The surface this binder covers on its target, a Dabb family protein from Bacteroidota, runs from a helical stretch through a short loop into a strand. It offers hydrophobic side chains, exposed backbone and a few polar and charged groups. The binder is a nanobody, numbered sequentially along its chain rather than by an antibody convention. All structures and effects on binding are computed estimates, untested by experiment.

Target sequence: MVIFNLPYQEGSVEARTFLEDGTRILTAIPVVRNFQAFKQVSKKNDFQYGFSMVFANQDDYDIYNQHPDHVAFVQERWLKEVTDFLEIDLNRHH

Starting nanobody: QVQLVETGGGLVQPGGSLRLSCTASGFTYSNSMETWYRQAPGKQRELVAVILASLNIANYTDSVRGRFTISRDNTKNMVYLQMNSLKPEDTAVYYCNVRRNDSWGQGTQVTVSS

Structure prediction before any mutation:
């Protein structure tokens, strides 16, 4: 899961387009499961948005990180538009 | 606080090269986006280059693409900006930073002049 900020007004076309493009591009990567985009509702931190996704295992996460479409999204969109982020990677507690 | 020290600036002729270095010290928490900015006299500070160090993915402002390269040396905990084919319009004070940090170092002056 990643929580992040954009430089745009909340509810702007630019913010919506980023979230829609991220959803479209990242959901199309085969190892990505249950992709969701979120708006922050907690007042306990300053991050505006979130992307969440699930991987079957670590190998699939590594495939995702190196996937050409993910690399292109990072290079052309994430690095240009995201102002700050925090990644949180979790396993189920047994 | 993060403390940022930029080095490697100087005076070069057009077409020349310089390599800038950035050291971050103090409390440096994992921030995986590291940046170079520049500010020419009378202009606003502009982004030059950004790197996502964890995946080694970089991007650049259009005016420097193909000429400048941002990189990170994890063993030395250093960020570099390799500047090739320098032009007079690249004359500026260059700053490194991390995206969550709003404090700036002194910068390093780059002057490209014949």
């Amino acid at each position: 899961m990643v929580i992040f900020n954009l430089p745009y007004q909340e509810g702007s076309v630019e913010a919506r387009t980023f979230l829609e493009d991220g959803t479209r591009i990242l959901t199309a990567i085969p190892v990505v499961r249950n992709f969701q985009a979120f708006k922050q509702v907690s007042k306990k931190n300053d991050f505006q948005y979130g992307f969440s996704m699930v991987f079957a295992n670590q190998d699939d996460y590594d495939i995702y990180n190196q996937h050409p479409d993910h690399v292109a999204f990072v290079q052309e969109r994430w690095l240009k538009e995201v102002t700050d982020f925090l990644e949180i990677d979790l396993n189920r507690h047994h | 606080q993060v403390q940022l020290v930029e080095t490697g600036g100087g005076l070069v002729q057009p077409g020349g090269s310089l390599r800038l270095s950035c050291t971050a010290s103090g409390f440096t928490y994992s921030n995986s986006m590291e940046t170079w900015y520049r500010q020419a006299p009378g202009k606003q500070r502009e982004l030059v280059a950004v790197i996502l160090a964890s995946l080694n993915i970089a991007n650049y402002t259009d005016s420097v693409r193909g000429r400048f390269t941002i990189s990170r040396d994890n063993t030395k905990n250093m960020v570099y900006l390799q500047m090739n084919s320098l032009k007079p319009e690249d004359t500026a004070v260059y700053y490194c930073n991390v995206r969550r940090n709003d404090s700036w170092g002194q910068g390093t002056q780059v002057t490209v002049s014949s």

At the outset, the binder's CDR2 lies along the target's helical stretch, from Asn65 to Leu79. CDR1 meets the target's Leu79, Val82 and Phe85, and CDR3 reaches the segment from Leu79 to Asp84. Each design is made from the best design so far and compared with it.

## Design 1: S32T

S32T adds a methyl group to the binder's Ser32, a CDR1 residue that grazes the target's Phe85. Against the starting design, predicted binding is about equivalent. Threonine brushes Phe85 just as lightly, so the methyl seems to find little to do. Elsewhere, the binder's Asn59 loses its packing against the target's Gln75. The mutation is not kept.

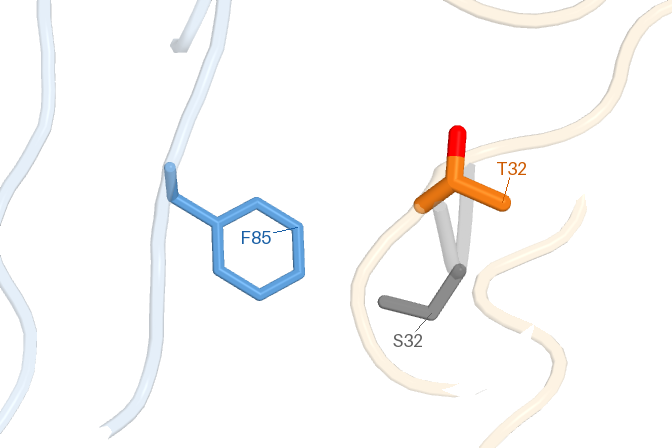
S32T beside the target's Phe85, with the old side chain in gray, the new one in orange and the target in blue. Dashes in these pictures mark polar contacts in a single prediction; some don't hold up in repeat predictions, and the text doesn't count them.

## Design 2: I57M

Ile57, in the binder's CDR2, rests against the target's Val71, Val74 and Gln75. If it is replaced through I57M, the binder is predicted to bind far less strongly. No reliable complex emerges. Both residues are hydrophobic, which suggests that shape matters: compact, branched isoleucine may fit the helix face better than long, flexible methionine. Ile57 stays.

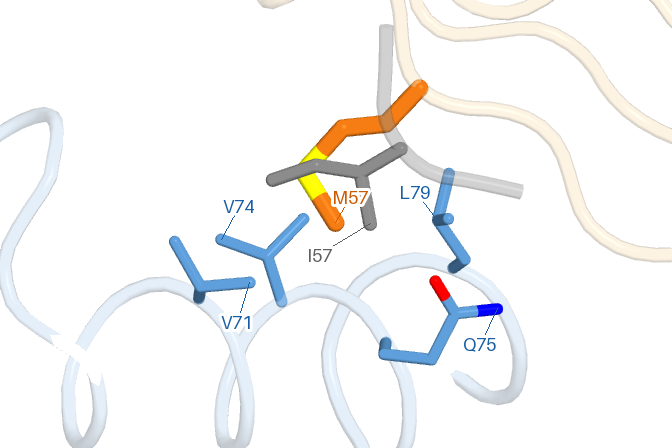
I57M with the target's Val71, Val74, Gln75 and Leu79.

## Design 3: T28I, N31G and N56G

T28I and N31G in CDR1 are combined with N56G in CDR2. None of the original residues touches the target consistently. The variant is expected to bind about as strongly as the starting design. Gly31 now skims the target's Phe85, Ile28 and Gly56 make no lasting contact, and the binder's Asn59 stops packing against Gln75. The mutations may each be neutral or may offset one another, and the set is dropped.

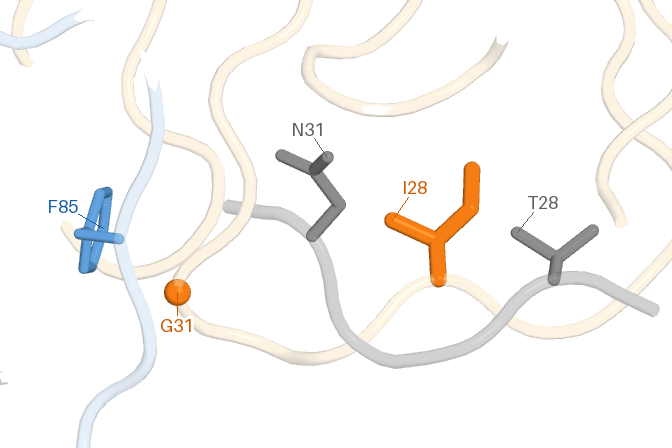
N31G and T28I near the target's Phe85, with the old binder laid onto the new pose.

## Design 4: M33W

The binder's Met33, in CDR1, lies on a hydrophobic patch formed by the target's Leu79, Val82 and Phe85. The predicted affinity conferred by M33W falls far below that of the starting design, and the variant cannot be placed with confidence. A rigid indole is probably too bulky for a space that methionine can bend to fit. Met33 is retained.

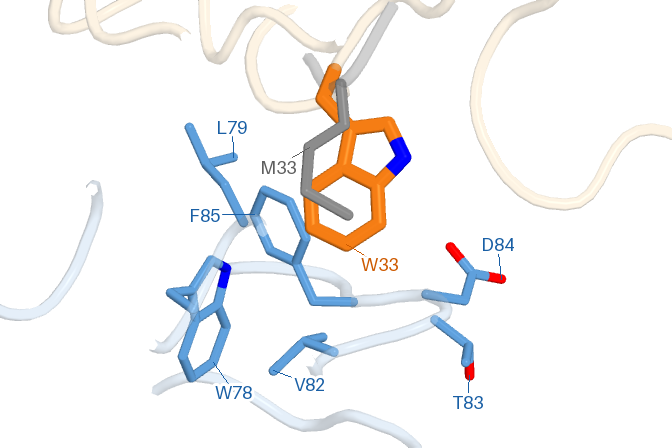
M33W with the target's Trp78, Leu79 and Val82 through Phe85.

## Design 5: R99N

R99N shortens Arg99 in CDR3, which hydrogen-bonds to the backbone of the target's Leu79 and Val82 and leans on Thr83. Compared with the starting design, modeled binding is much weaker, with no dependable pose. Arginine carries several hydrogen-bond donors on a long stalk, well suited to exposed backbone carbonyls. Asparagine can also donate, but probably cannot reach. The mutation is discarded.

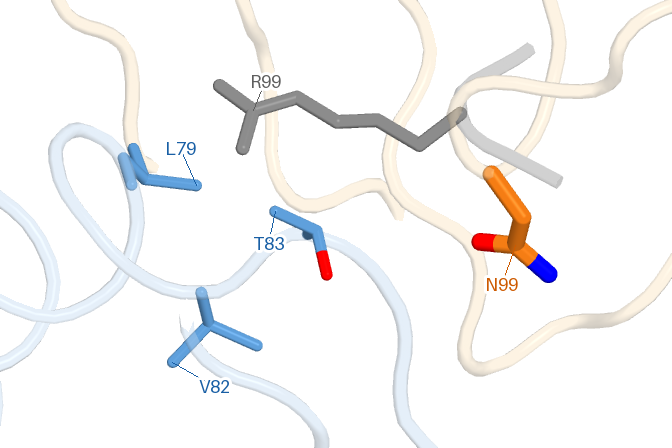
R99N with the target's Leu79, Val82 and Thr83.

## Design 6: L52W

Leu52, in CDR2, sits against the target's Phe85. With L52W, the binder is expected to hold the target less strongly. Tryptophan does reach further, touching Val74 and Trp78 as well as Phe85, but the binder's Asn59 loses its packing with Gln75. A wider contact need not be a better fit, and the ring may crowd the surrounding interface. Leu52 remains.

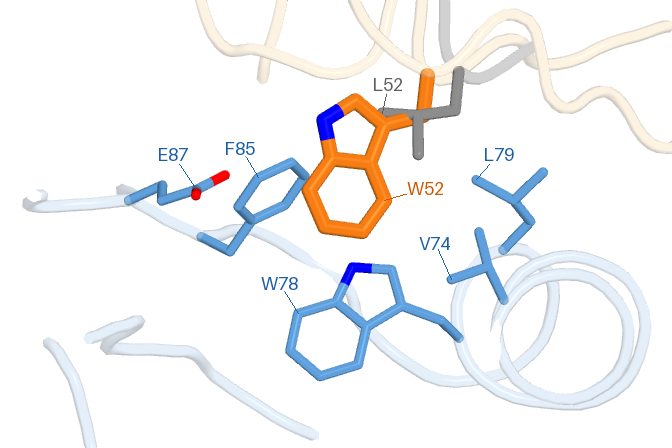
L52W with the target's Val74, Trp78, Leu79, Phe85 and Glu87.

## Design 7: V50L, I51V and L52K

V50L, I51V and L52K alter consecutive CDR2 residues. Val50 rests on the target's Leu79, Ile51 only brushes it, and Leu52 meets Phe85. The variant is predicted to bind far less strongly, and modeling finds no convincing complex. Lysine's charge could be costly on this hydrophobic surface, and leucine could crowd Leu79, but their effects cannot be separated. None of the mutations is kept.

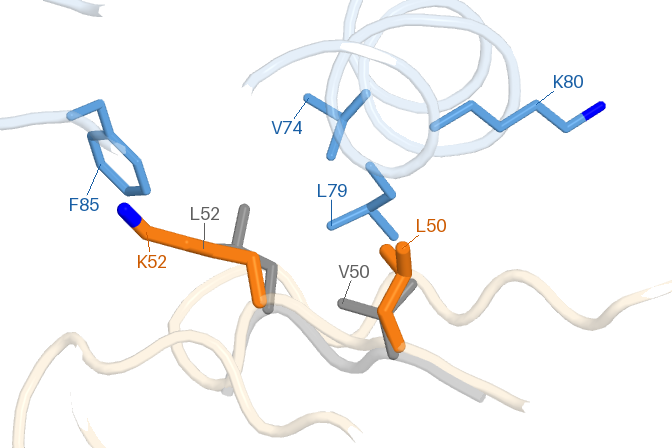
L52K and V50L with the target's Val74, Leu79, Lys80 and Phe85, the variant laid onto the earlier pose.

## Design 8: N31G, M33I and E34L

N31G, M33I and E34L all fall in CDR1. Of the original residues, only Met33 has steady contacts, with the target's Leu79, Val82 and Phe85. The computed affinity of the combination exceeds that of the starting design, making this the best design so far.

Ile33 keeps Leu79 and Phe85 but gives up Val82, Gly31 grazes Phe85, and Leu34 has no regular target contact. The binder's Asn59 loses its packing with Gln75 while keeping its hydrogen bond. The less flexible isoleucine may settle well on the patch, or the flanking mutations may reshape the loop, so the credit belongs to the set.

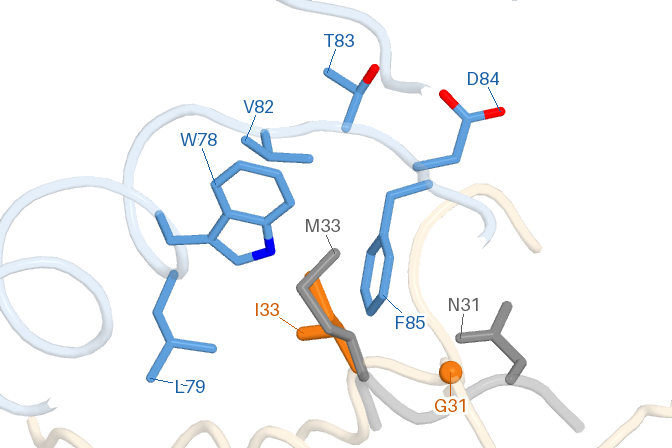
M33I and N31G with the target's Trp78, Leu79 and Val82 through Phe85.

## Design 9: I33V

I33V trims one carbon from the new Ile33, which touches the target's Leu79 and Phe85. Relative to the best design so far, predicted binding is weaker. Valine meets the same residues but presumably fills the space less completely. Together with the tryptophan result, this suggests that the site favors a hydrophobic side chain of medium size. Ile33 is kept.

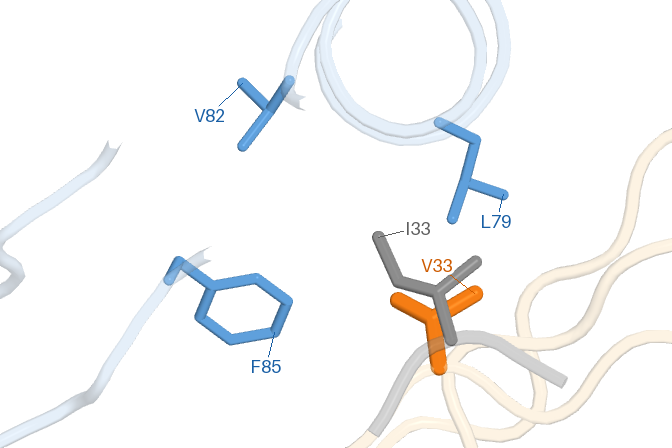
I33V with the target's Leu79, Val82 and Phe85.

## Design 10: L52F

In the best design so far, the binder's Leu52 contacts both Val74 and Phe85 of the target. If L52F is introduced, binding is predicted to be far weaker, and the pose becomes uncertain. Both aromatic replacements fare worse than leucine, suggesting that a flat, rigid ring fits poorly. The contacts do not explain why phenylalanine suffers more than tryptophan did in the starting design. Leu52 stays.

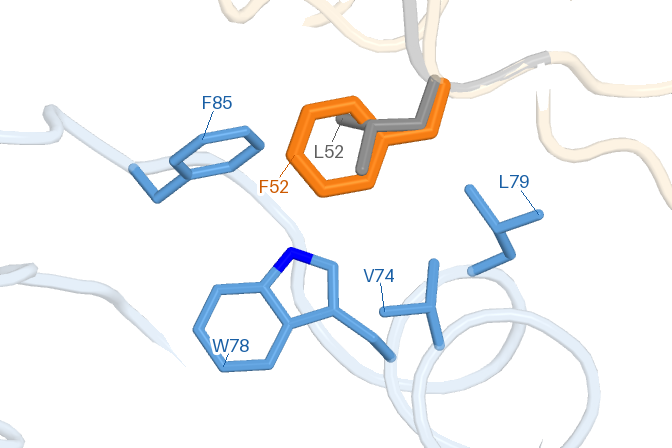
L52F with the target's Val74, Trp78, Leu79 and Phe85.

## Design 11: N59Y

Asn59, in CDR2, hydrogen-bonds to the backbone of the target's Gln75. The N59Y variant is expected to bind much less strongly, and it has no trustworthy pose. Tyrosine's hydroxyl sits at the far end of a large ring, probably too far out to reproduce the bond made by a short amide. The mutation is set aside.

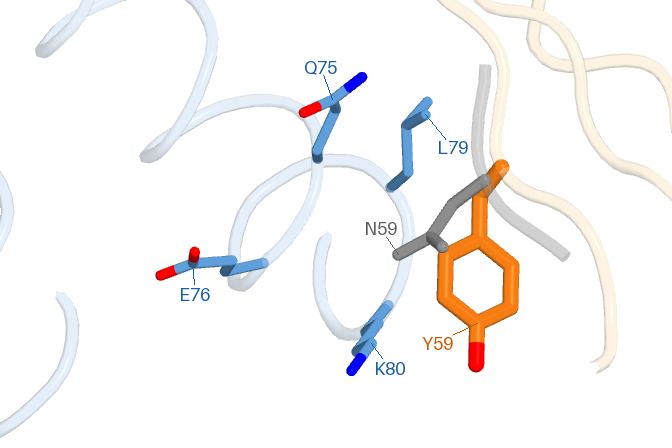
N59Y with the target's Gln75, Glu76, Leu79 and Lys80.

## Design 12: N56G

N56G, now on its own, removes a CDR2 side chain that has no consistent target contact. The predicted affinity surpasses that of the best design so far, and the mutation is carried forward. Gly56 has no such contact either, so any benefit seems indirect. Glycine permits backbone angles that might help seat the neighboring Leu55 and Ile57. Design 3 included this mutation without a net gain, so its value may depend on the other residues present.

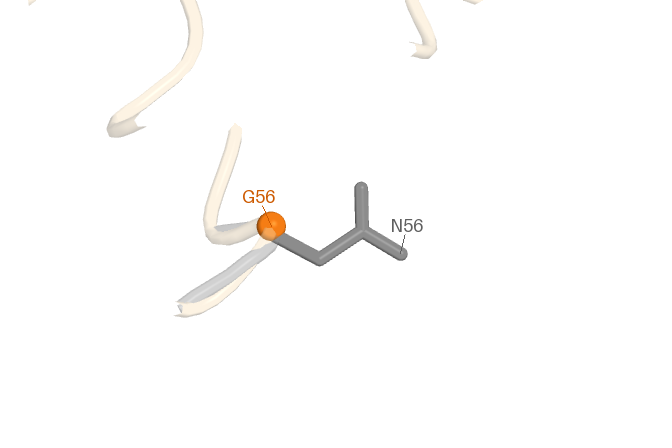
N56G, with no target residue close enough to be drawn.

## Design 13: I51V

I51V, also taken alone, shortens the binder's Ile51, which makes only glancing contact with the target's Leu79. Against the best design so far, modeled binding is essentially equivalent. Valine keeps the same faint contact, and the mutation is not adopted. This tolerance suggests that the loss in Design 7 came from V50L, L52K or both.

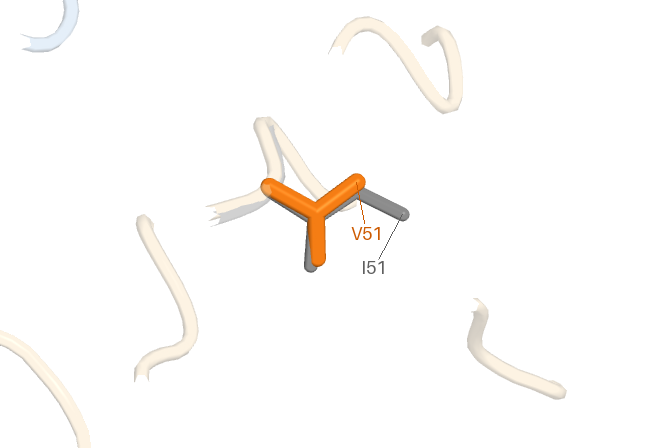
I51V, with no target residue close enough to be drawn.

## Design 14: N59Q

N59Q lengthens the binder's Asn59 by one methylene, preserving the amide that bonds to the backbone of the target's Gln75. With this mutation, the binder is predicted to bind less strongly. Gln59 still makes the hydrogen bond, but the longer arm may do so with poorer geometry or a greater loss of flexibility. Asn59 remains.

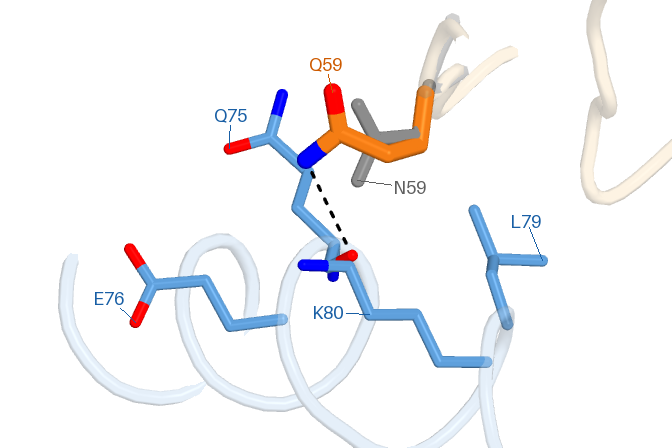
N59Q with the target's Gln75, Glu76, Leu79 and Lys80.

## Design 15: R100W

Arg100, in CDR3, lies against the target's Asp84 and forms a salt bridge with it. The R100W variant is predicted to bind more strongly and becomes the best design so far. Tryptophan gives up the salt bridge but still rests on Asp84. An exposed ion pair often contributes little because water competes for both charges, and a broad indole may gain more by covering this part of the strand.

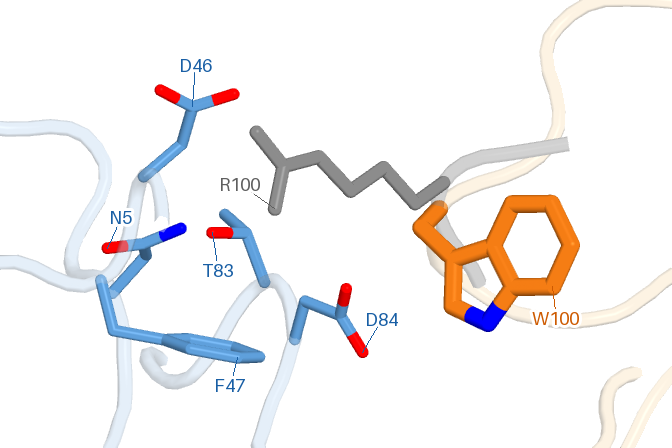
R100W with the target's Asn5, Asp46, Phe47, Thr83 and Asp84.

## Design 16: Y29F

Y29F removes the hydroxyl from Tyr29, a CDR1 residue without lasting target contact. The computed affinity exceeds that of the best design so far, and the mutation is kept. Phe29 has no steady contact either, so the interface does not explain the gain. The less polar ring may sit better within the nanobody and steady the loop.

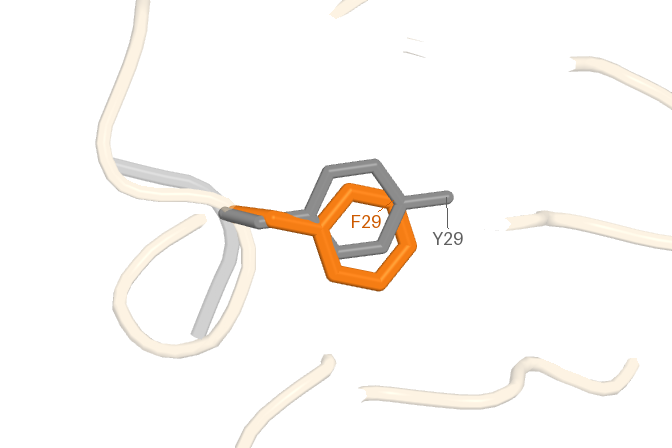
Y29F, with no target residue close enough to be drawn.

## Design 17: L55S

L55S puts a small polar residue in place of CDR2's Leu55, which lies against the target's Asn65. Compared with the best design so far, predicted binding is far weaker, and no credible pose is found. Although Asn65 is polar, leucine's bulk probably supplies packing at this end of the site that serine cannot. Leu55 is retained.

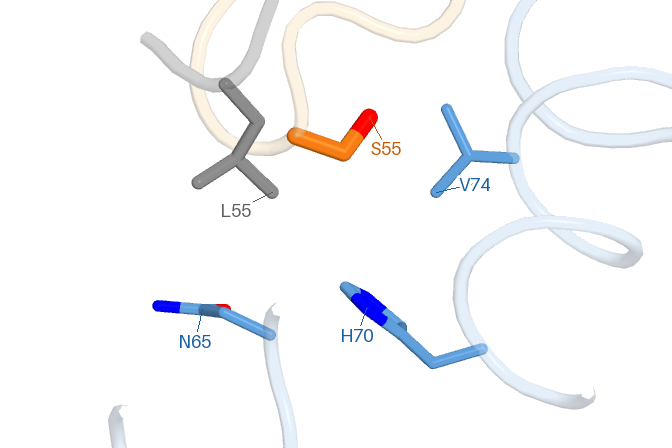
L55S with the target's Asn65, His70 and Val74, the variant laid onto the earlier pose.

## Design 18: R99N

R99N returns, now beside Trp100. The binder's Arg99 still bonds to the backbone of the target's Leu79 and Val82 and touches Thr83. If the mutation is made here, binding is expected to weaken greatly, again without a reliable complex. The gains elsewhere apparently cannot replace arginine's reach to the target backbone, and Arg99 stays.

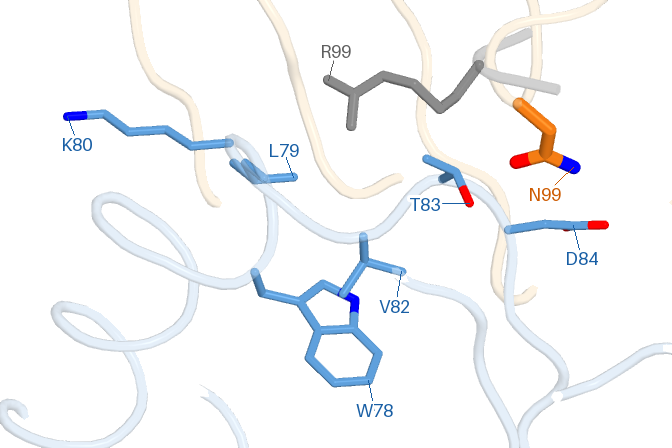
R99N with the target's Trp78 through Lys80 and Val82 through Asp84, the variant laid onto the earlier pose.

## Design 19: I51L, L55F and N59H

I51L, L55F and N59H all lie in CDR2, where Ile51 skims the target's Leu79, Leu55 meets Asn65 and Asn59 bonds to the Gln75 backbone. The variant is predicted to bind far less strongly and cannot be positioned with confidence. Histidine is a plausible cause, since the other replacements of Asn59 also fare poorly, but the accompanying mutations may contribute. The set is dropped.

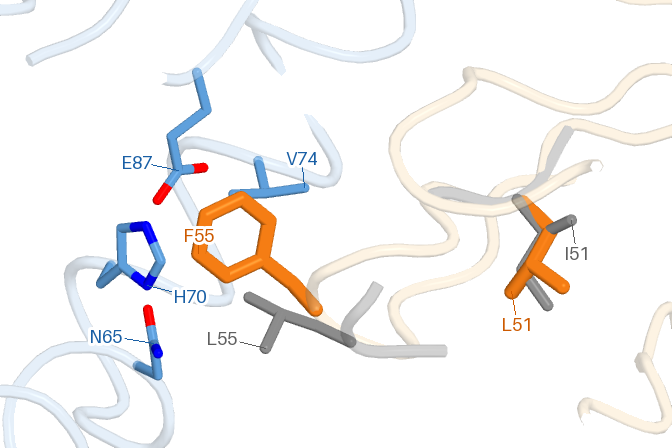
L55F and I51L with the target's Asn65, His70, Val74 and Glu87, the variant laid onto the earlier pose.

## What the target wants from a binder

The best design overall is Design 16, which carries Y29F, N31G, M33I, E34L, N56G and R100W. It is predicted to bind far more strongly than the starting nanobody, through a confidently modeled interface.

Final sequence: QVQLVETGGGLVQPGGSLRLSCTASGFTFSGSILTWYRQAPGKQRELVAVILASLGIANYTDSVRGRFTISRDNTKNMVYLQMNSLKPEDTAVYYCNVRWNDSWGQGTQVTVSS

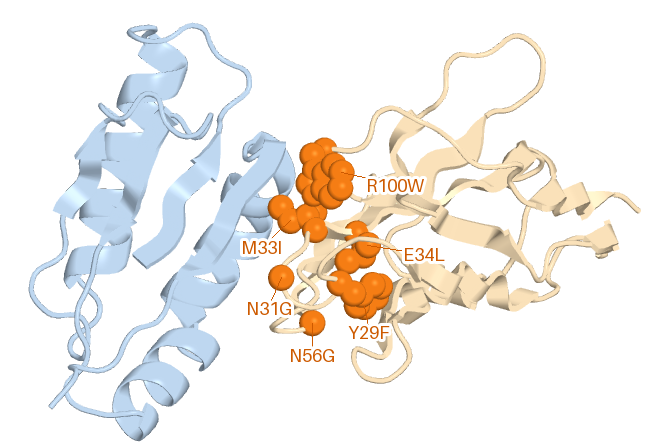
The final complex, with the target in pale blue, the binder in pale orange and side chains that differ from the start as orange spheres.

The predictions favor medium-sized aliphatic side chains across the center of the site. The binder's Ile33 covers the target's Leu79 and Phe85, Leu52 meets Val74 and Phe85, and Ile57 rests on Val71, Val74 and Gln75. Val50 adds contact with Leu79, and Leu55 with Asn65.

Around this core, the models favor hydrogen bonds from side chains of suitable length: a short asparagine at binder position 59 for the Gln75 backbone, and a long arginine at 99 for the Leu79 and Val82 backbone. The binder's Ala58 adds a backbone hydrogen bond to Gln75. At position 100, tryptophan lying against the target's Asp84 is preferred to arginine and its salt bridge. Phe29 and Gly56 appear to help the binder indirectly, while modest changes at 32 and 51 make little difference.

The predictions argue against tryptophan or valine at binder position 33, aromatic rings at 52, serine at 55, methionine at 57, larger residues at 59 and asparagine at 99.